# Reading the interface between a nanobody and an HMA domain

The surface this nanobody covers on its target, an HMA domain-containing protein, spans several strands, a loop between two of them and part of a neighboring helix.

Target sequence: MKKTYKIEVDCASCALKMEDATKTVEGVKDACVNFMLQKMTVEFGDGQDDKKVMKAVLKACRKVEDDCEIEF

Starting nanobody: DVQLVESGGGLVQPGGSLRLSCAASGDIGSIPLMGWYRQAPGKQRELVATILSGGTTKYADSVKGRFTISRDNAKNTVYLQMNSLRPEDTAVYYCNAWVEYSADHIDAYWGQGTLVTVSS

Backbone model:
Amino acid sequence: MKKTYKIEVDCASCALKMEDATKTVEGVKDACVNFMLQKMTVEFGDGQDDKKVMKAVLKACRKVEDDCEIEF
Amino acid sequence: DVQLVESGGGLVQPGGSLRLSCAASGDIGSIPLMGWYRQAPGKQRELVATILSGGTTKYADSVKGRFTISRDNAKNTVYLQMNSLRPEDTAVYYCNAWVEYSADHIDAYWGQGTLVTVSS
Repeated sequence: MKKTYKIEVDCASCALKMEDATKTVEGVKDACVNFMLQKMTVEFGDGQDDKKVMKAVLKACRKVEDDCEIEF
Repeated sequence: DVQLVESGGGLVQPGGSLRLSCAASGDIGSIPLMGWYRQAPGKQRELVATILSGGTTKYADSVKGRFTISRDNAKNTVYLQMNSLRPEDTAVYYCNAWVEYSADHIDAYWGQGTLVTVSS
């Protein structure tokens, strides 16, 4: 299952760091973050609770930019 | 599904040039953004250049003045002209595209990568 979200990200290097951080989250198979579009895609593992996983994803992204917001 | 097929990689001497191409095919809506990323062994993947369908570009500081991104919207193809190549440009280069099917449905796709080696 793959979903796309609006994300606040300030630069291309931050987007790549958030992408890498998101891939480390339990329940995430893959992710892509684009700074120019302000979008994030997440592919979830089978049977994952996407909202629970996205709470962990937001925490991981806030380690890259502490004011990061994701609309989920 | 969408497939991205990269070509144009290879071995080149420092100061040389290469041109990368990436064609998108399959079940394509519109493609608001295409771009090139690269990953050297043991390093984090980094942005090289992006281009919007309207022609707006962005480049990594390390490649400004040496690399030029362009696209042919009719062919759904993005190009990267790489001039004045340096050994530190050695990496696998990946094509990326964001494909919009509707206002609330946009997905990202990656190519398989093409190796660029800059060495004497």

All structures and changes in binding described here are a model's predictions, not observations. Residues are numbered sequentially along each chain, without an antibody numbering scheme. Every edit is in the binder, and each design is built on and compared with the best so far, called the working design.

## The CDRs along the target's loop and strands

Problem 1. What happens when L52S shortens a CDR2 side chain?

Solution. The calculation has no real preference, so L52 stays. Leucine rests against target M36, while serine finds no lasting partner. Elsewhere, binder L33 and Y37 lose contacts, but binder R45 gains a salt bridge to target D30 and binder A108 a backbone hydrogen bond to target T41. These shifts may offset one another.

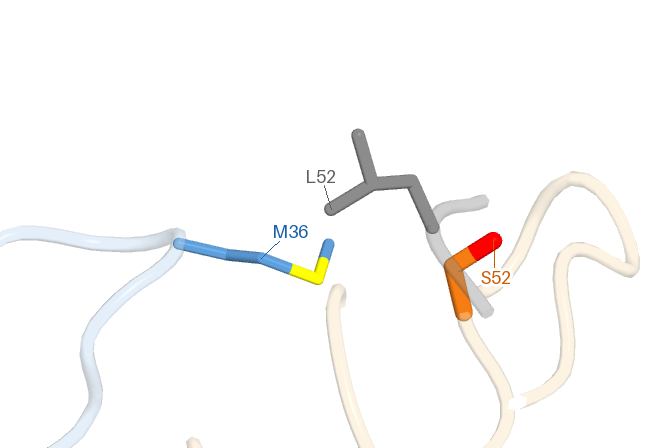
L52S beside target M36, with the old side chain in gray, the new one in orange and target residues in blue. Here and below, any dashes link polar atoms that lie close in one sampled model; the text goes by what most predictions agree on, which may be fewer bonds.

Problem 2. How does L52K in CDR2 fare together with W98E in CDR3?

Solution. The pair is disfavored, and the model cannot place the binder reliably. Originally, W98 lies across target C32, N34, L37 and K39, and L52 meets target M36. Replacing both hydrophobic side chains with charges plausibly undermines the fit, though their effects cannot be separated here.

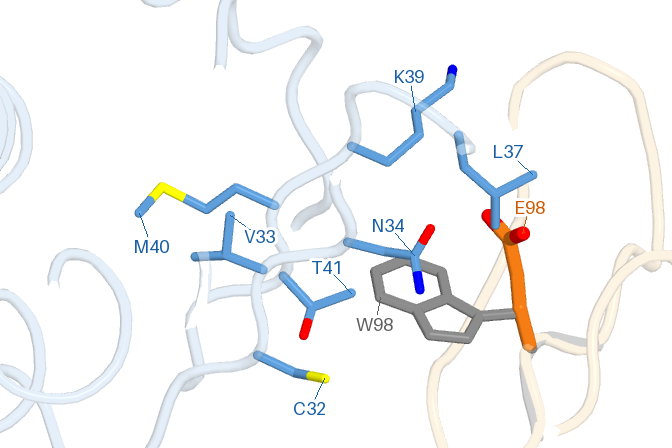
W98E, laid onto the earlier pose, near target C32, N34, L37 and K39.

Problem 3. What follows from N96Y and W98L, both in CDR3?

Solution. The calculation disfavors them, and the binding position is uncertain. Binder N96 only grazes target C32 before the change. Leucine may cover too little of the patch under W98, or tyrosine may crowd it.

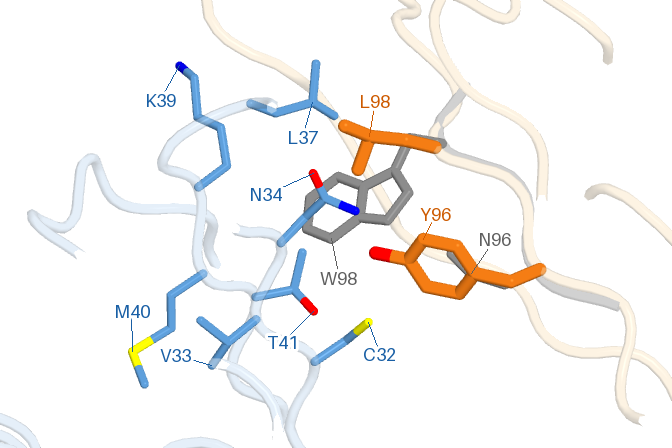
W98L and N96Y, laid onto the earlier pose, near target C32, N34, L37 and K39.

Problem 4. What does L52Y do in CDR2?

Solution. It is disfavored, with no dependable arrangement of the complex. A broad, rigid ring may fit poorly where leucine meets target M36, but there are no trustworthy new contacts to confirm this.

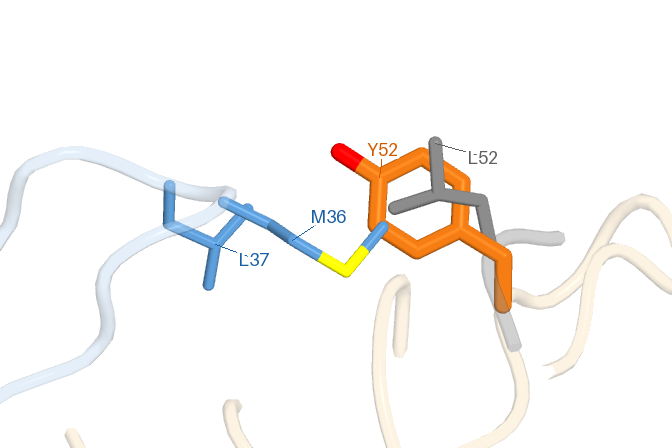
L52Y near target M36 and L37.

Problem 5. What comes of pairing L33G in CDR1 with I106V in CDR3?

Solution. The prediction is about level, and neither edit is kept. Glycine gives up leucine's contacts with target N34 and M36 and only brushes L37. Binder P32, T50 and L52 make new contacts with that loop, perhaps compensating. V106 loses target K39 but retains the backbone hydrogen bond to target T4.

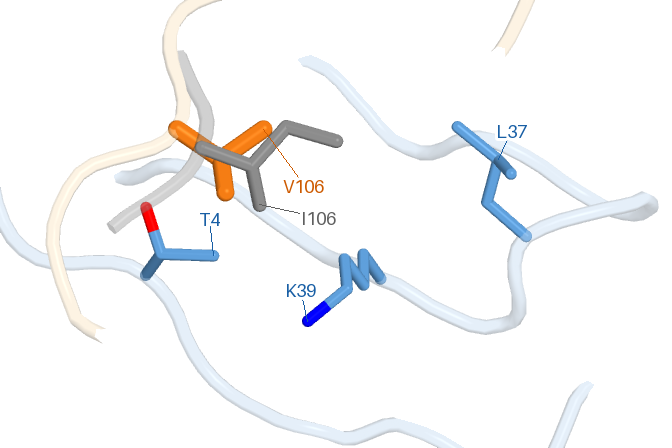
I106V near target T4, L37 and K39.

Problem 6. How do K58L in CDR2 and I106Y in CDR3 fare together?

Solution. The calculation strongly favors the pair, and both enter the working design. L58 keeps lysine's contact with target F35 and adds M36, matching a nonpolar side chain to a nonpolar loop. Y106 keeps the backbone bond to target T4 and the contact with K39, and now also lies against T4. Either edit or both could supply the gain, which comes despite binder A108 losing its backbone bond to target K2.

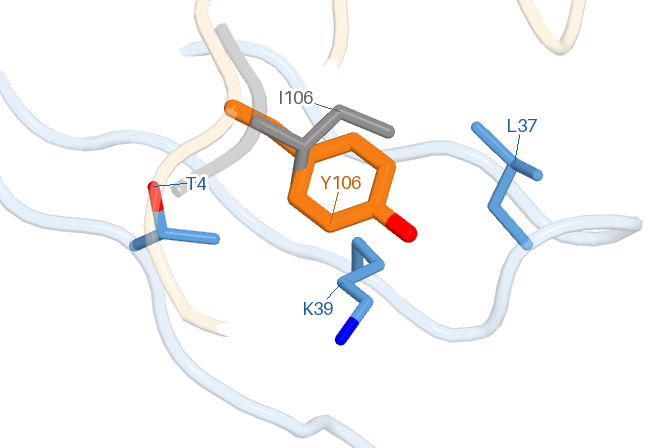
I106Y near target T4, L37 and K39.

Problem 7. What is the effect of L58N in CDR2?

Solution. It is heavily disfavored. Asparagine still reaches target M36 but loses F35. A short polar amide is probably a poor cover for that phenylalanine. This shows that position 58 matters, without apportioning the previous gain.

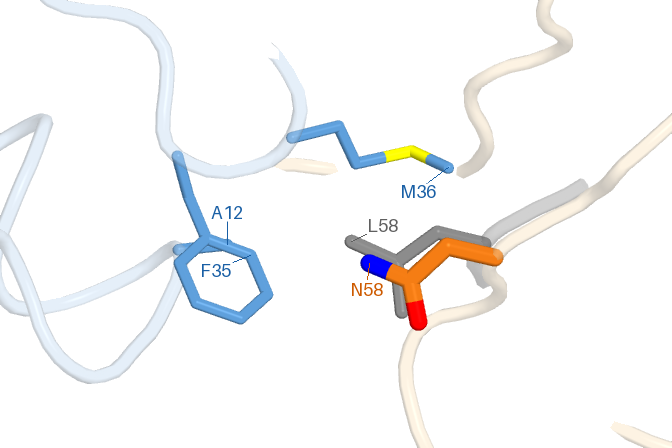
L58N near target A12, F35 and M36.

Problem 8. What changes when Y106F removes a CDR3 hydroxyl?

Solution. The calculation is indifferent, and Y106 stays. Phenylalanine makes the same contacts with target T4 and K39. The hydrogen bond to T4 uses the backbone, so the hydroxyl appears dispensable.

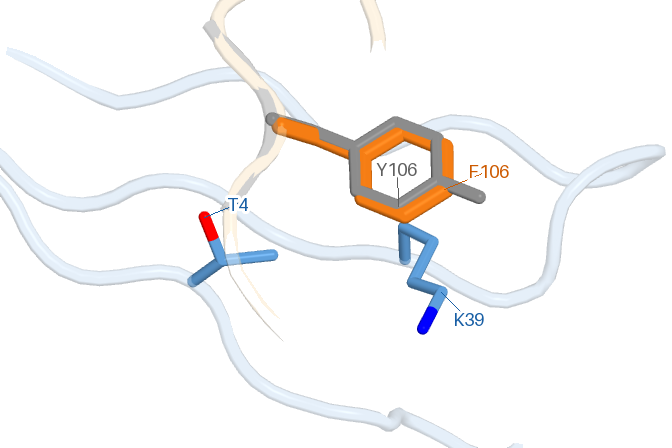
Y106F near target T4 and K39.

## The target's loop around M36

Problem 9. How does L52K fare alone?

Solution. It is neither favored nor disfavored, and is not adopted. Lysine maintains the contact with target M36, probably through its hydrocarbon stem, although binder L33 loses target N34. This casts suspicion on W98E in the earlier pair, with the caveat that the working design has since changed.

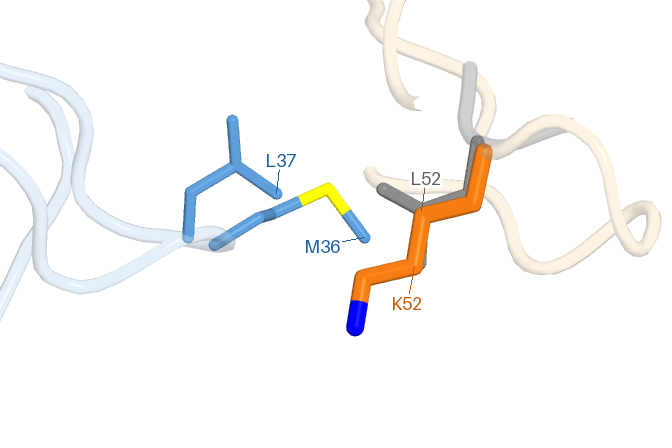
L52K near target M36 and L37.

Problem 10. What does L52S do in the present working design?

Solution. Here the calculation disfavors it. Serine again fails to hold target M36, while binder L33 loses target N34 and binder W98 loses target M40. The new contacts that accompanied this edit before do not appear, which may explain why its effect depends on the surrounding sequence.

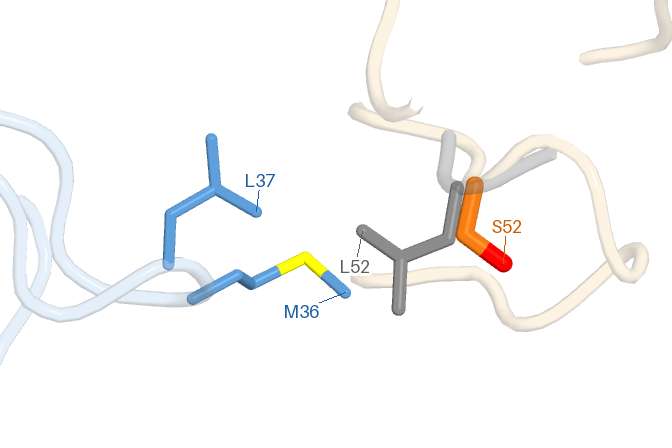
L52S near target M36 and L37.

Problem 11. And what of L52Q?

Solution. Glutamine is strongly disfavored. It still touches target M36, but binder L33, W98 and W110 lose target N34, M40 and C32, respectively. A new salt bridge from binder D104 to target K39 does not rescue the design. The interface seems to loosen more widely, though the contacts do not explain why glutamine fares so much worse than lysine.

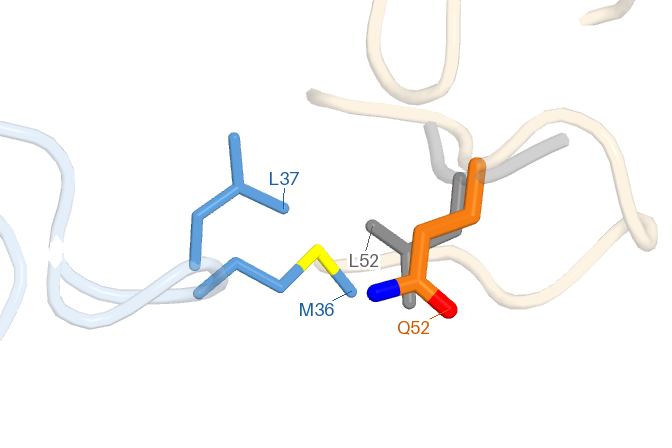
L52Q near target M36 and L37.

## The target's strands and the adjoining loop

Problem 12. What results from the neighboring CDR3 edits Y106E and D107Y?

Solution. Together they are disfavored. E106 keeps the backbone bond to target T4 but trades the ring's packing for a salt bridge with target K39. Y107 settles against target K2, which aspartate only skims, while binder W98 loses target V33 and T41. Lost packing may outweigh the charge pair, but neither edit is isolated.

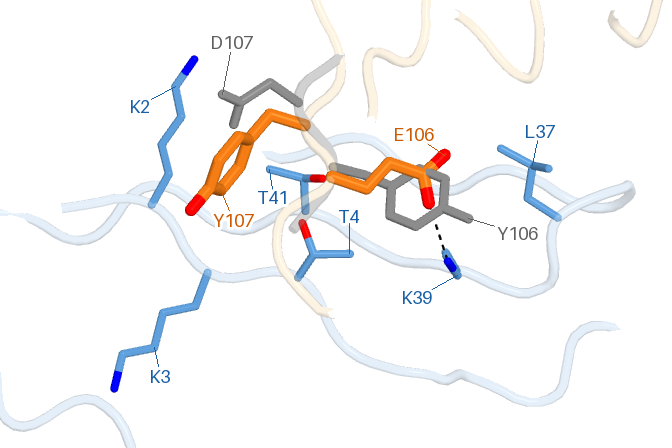
Y106E and D107Y near target K2, T4, K39 and T41.

Problem 13. What does L33H do in CDR1?

Solution. The calculated outcome hardly moves, so L33 remains. Histidine keeps target L37 but loses N34 and M36. As in the design containing L33G, binder T50 picks up target M36, suggesting that neighbors can fill in.

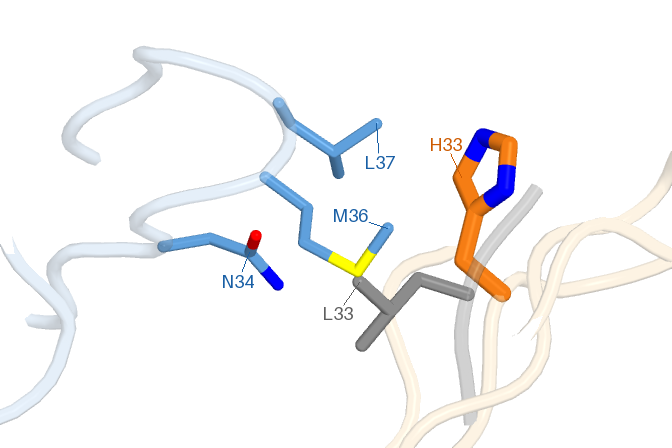
L33H near target N34, M36 and L37.

Problem 14. How does H105F fare in CDR3?

Solution. It is favored by the calculation and joins the working design. Histidine has only a glancing contact with target T4, whereas phenylalanine lies against target K2. Binder D107 also closes in on K2. The nonpolar ring probably suits the hydrocarbon part of that lysine.

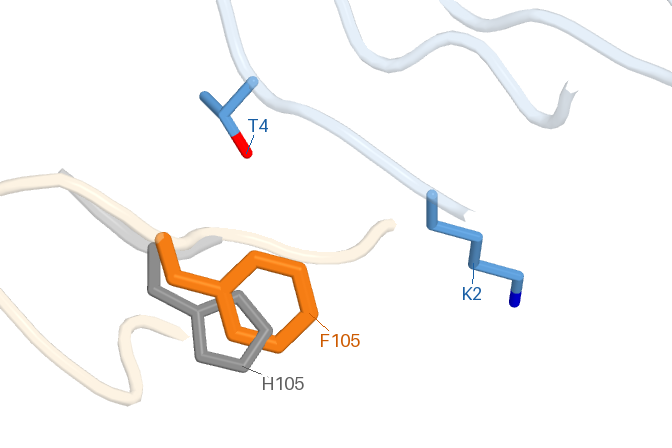
H105F near target K2 and T4.

Problem 15. What happens with L52M in CDR2?

Solution. The calculation treats it as roughly equivalent, and leucine is retained. Methionine preserves the contact with target M36, as one might expect of a flexible nonpolar side chain of similar size.

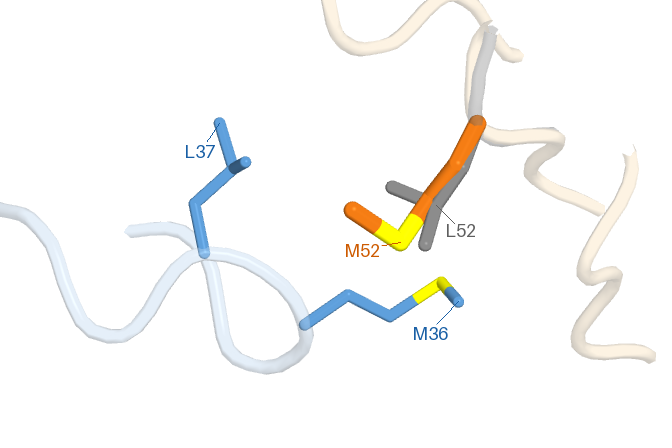
L52M near target M36 and L37.

Problem 16. What comes of L33D in CDR1 with A103W in CDR3?

Solution. This combination is sharply disfavored. D33 keeps only target L37, losing N34 and M36, and W103 remains as marginal to target K39 as alanine is. Histidine loses the same contacts without penalty, so a charge beside the nonpolar loop is a likelier cause than those losses. The added tryptophan could also be responsible.

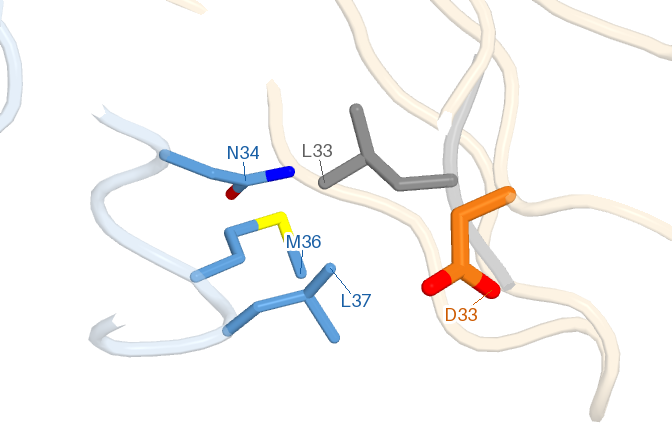
L33D near target N34, M36 and L37.

Problem 17. What is the effect of D107W in CDR3?

Solution. The calculation favors it, and W107 is carried forward. Aspartate touches target K2 and forms a salt bridge with it. Tryptophan gives up that bridge but extends from K2 across target T41, V42 and E43. Broad coverage of the strands appears to be worth more than the charge pair.

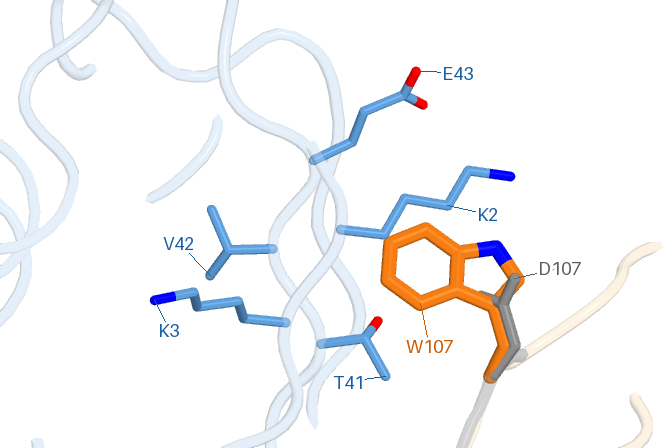
D107W near target K2, T41, V42 and E43.

Problem 18. How does W107Y compare at the same position?

Solution. Tyrosine is disfavored, so W107 stays. It still lies against target K2 and T41, but loses V42 and exchanges packing against E43 for a hydrogen bond. Again, a polar interaction seems not to match the coverage of the larger ring system.

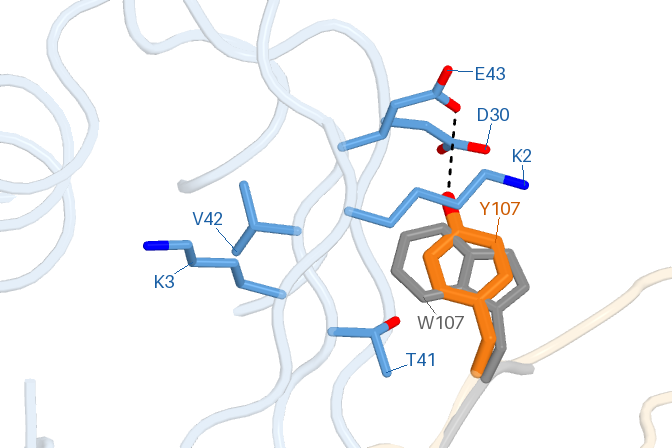
W107Y near target K2, T41, V42 and E43.

Problem 19. What does A108V do in CDR3?

Solution. The calculation disfavors it, and A108 is kept. Both side chains meet target C32, but with valine, binder L33 loses target N34 and binder W98 loses target M40. The branched side chain may nudge the binder out of its close fit.

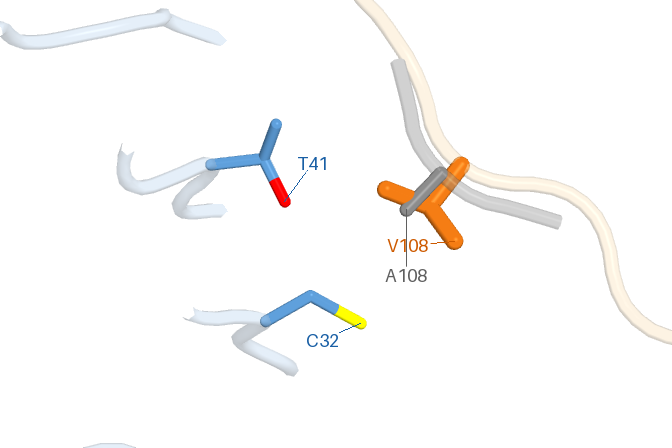
A108V near target C32 and T41.

## What this target wants from a binder

The best design carries K58L, H105F, I106Y and D107W. The calculation strongly favors it over the starting nanobody and places its interface with confidence.

Final nanobody: DVQLVESGGGLVQPGGSLRLSCAASGDIGSIPLMGWYRQAPGKQRELVATILSGGTTLYADSVKGRFTISRDNAKNTVYLQMNSLRPEDTAVYYCNAWVEYSADFYWAYWGQGTLVTVSS

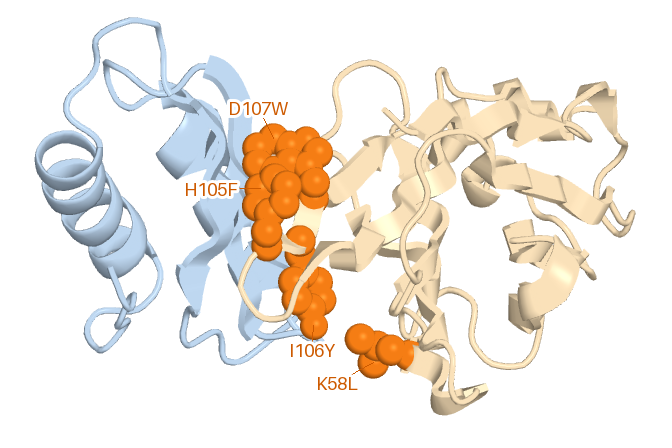
The final complex, with the target in pale blue, the binder in pale orange and the changed side chains as orange spheres.

On the target's strands, the predictions favor aromatic coverage from CDR3: phenylalanine at 105 against target K2, tyrosine or phenylalanine at 106 against target T4 and K39, and tryptophan at 107 reaching target K2, T41, V42 and E43. Binder W98 spans the patch from target C32 to T41. Both designs replacing it are disfavored, though each has a second edit. Beside target C32, alanine at 108 is preferred to valine.

At the target's F35, M36 and L37 loop, the predictions favor leucine at binder position 58 and leucine, methionine or lysine at 52. Position 33 is more forgiving, accepting histidine and, alongside I106V, glycine.

The predictions argue against asparagine at 58, against glutamine or tyrosine at 52, and against serine there once L58 and Y106 are present. Acidic residues at 33, 98 and 106 are suspect, although they appear only in paired edits. Overall, the calculation prefers well-fitted nonpolar coverage, even over the target's lysines, to an extra salt bridge or side-chain hydrogen bond.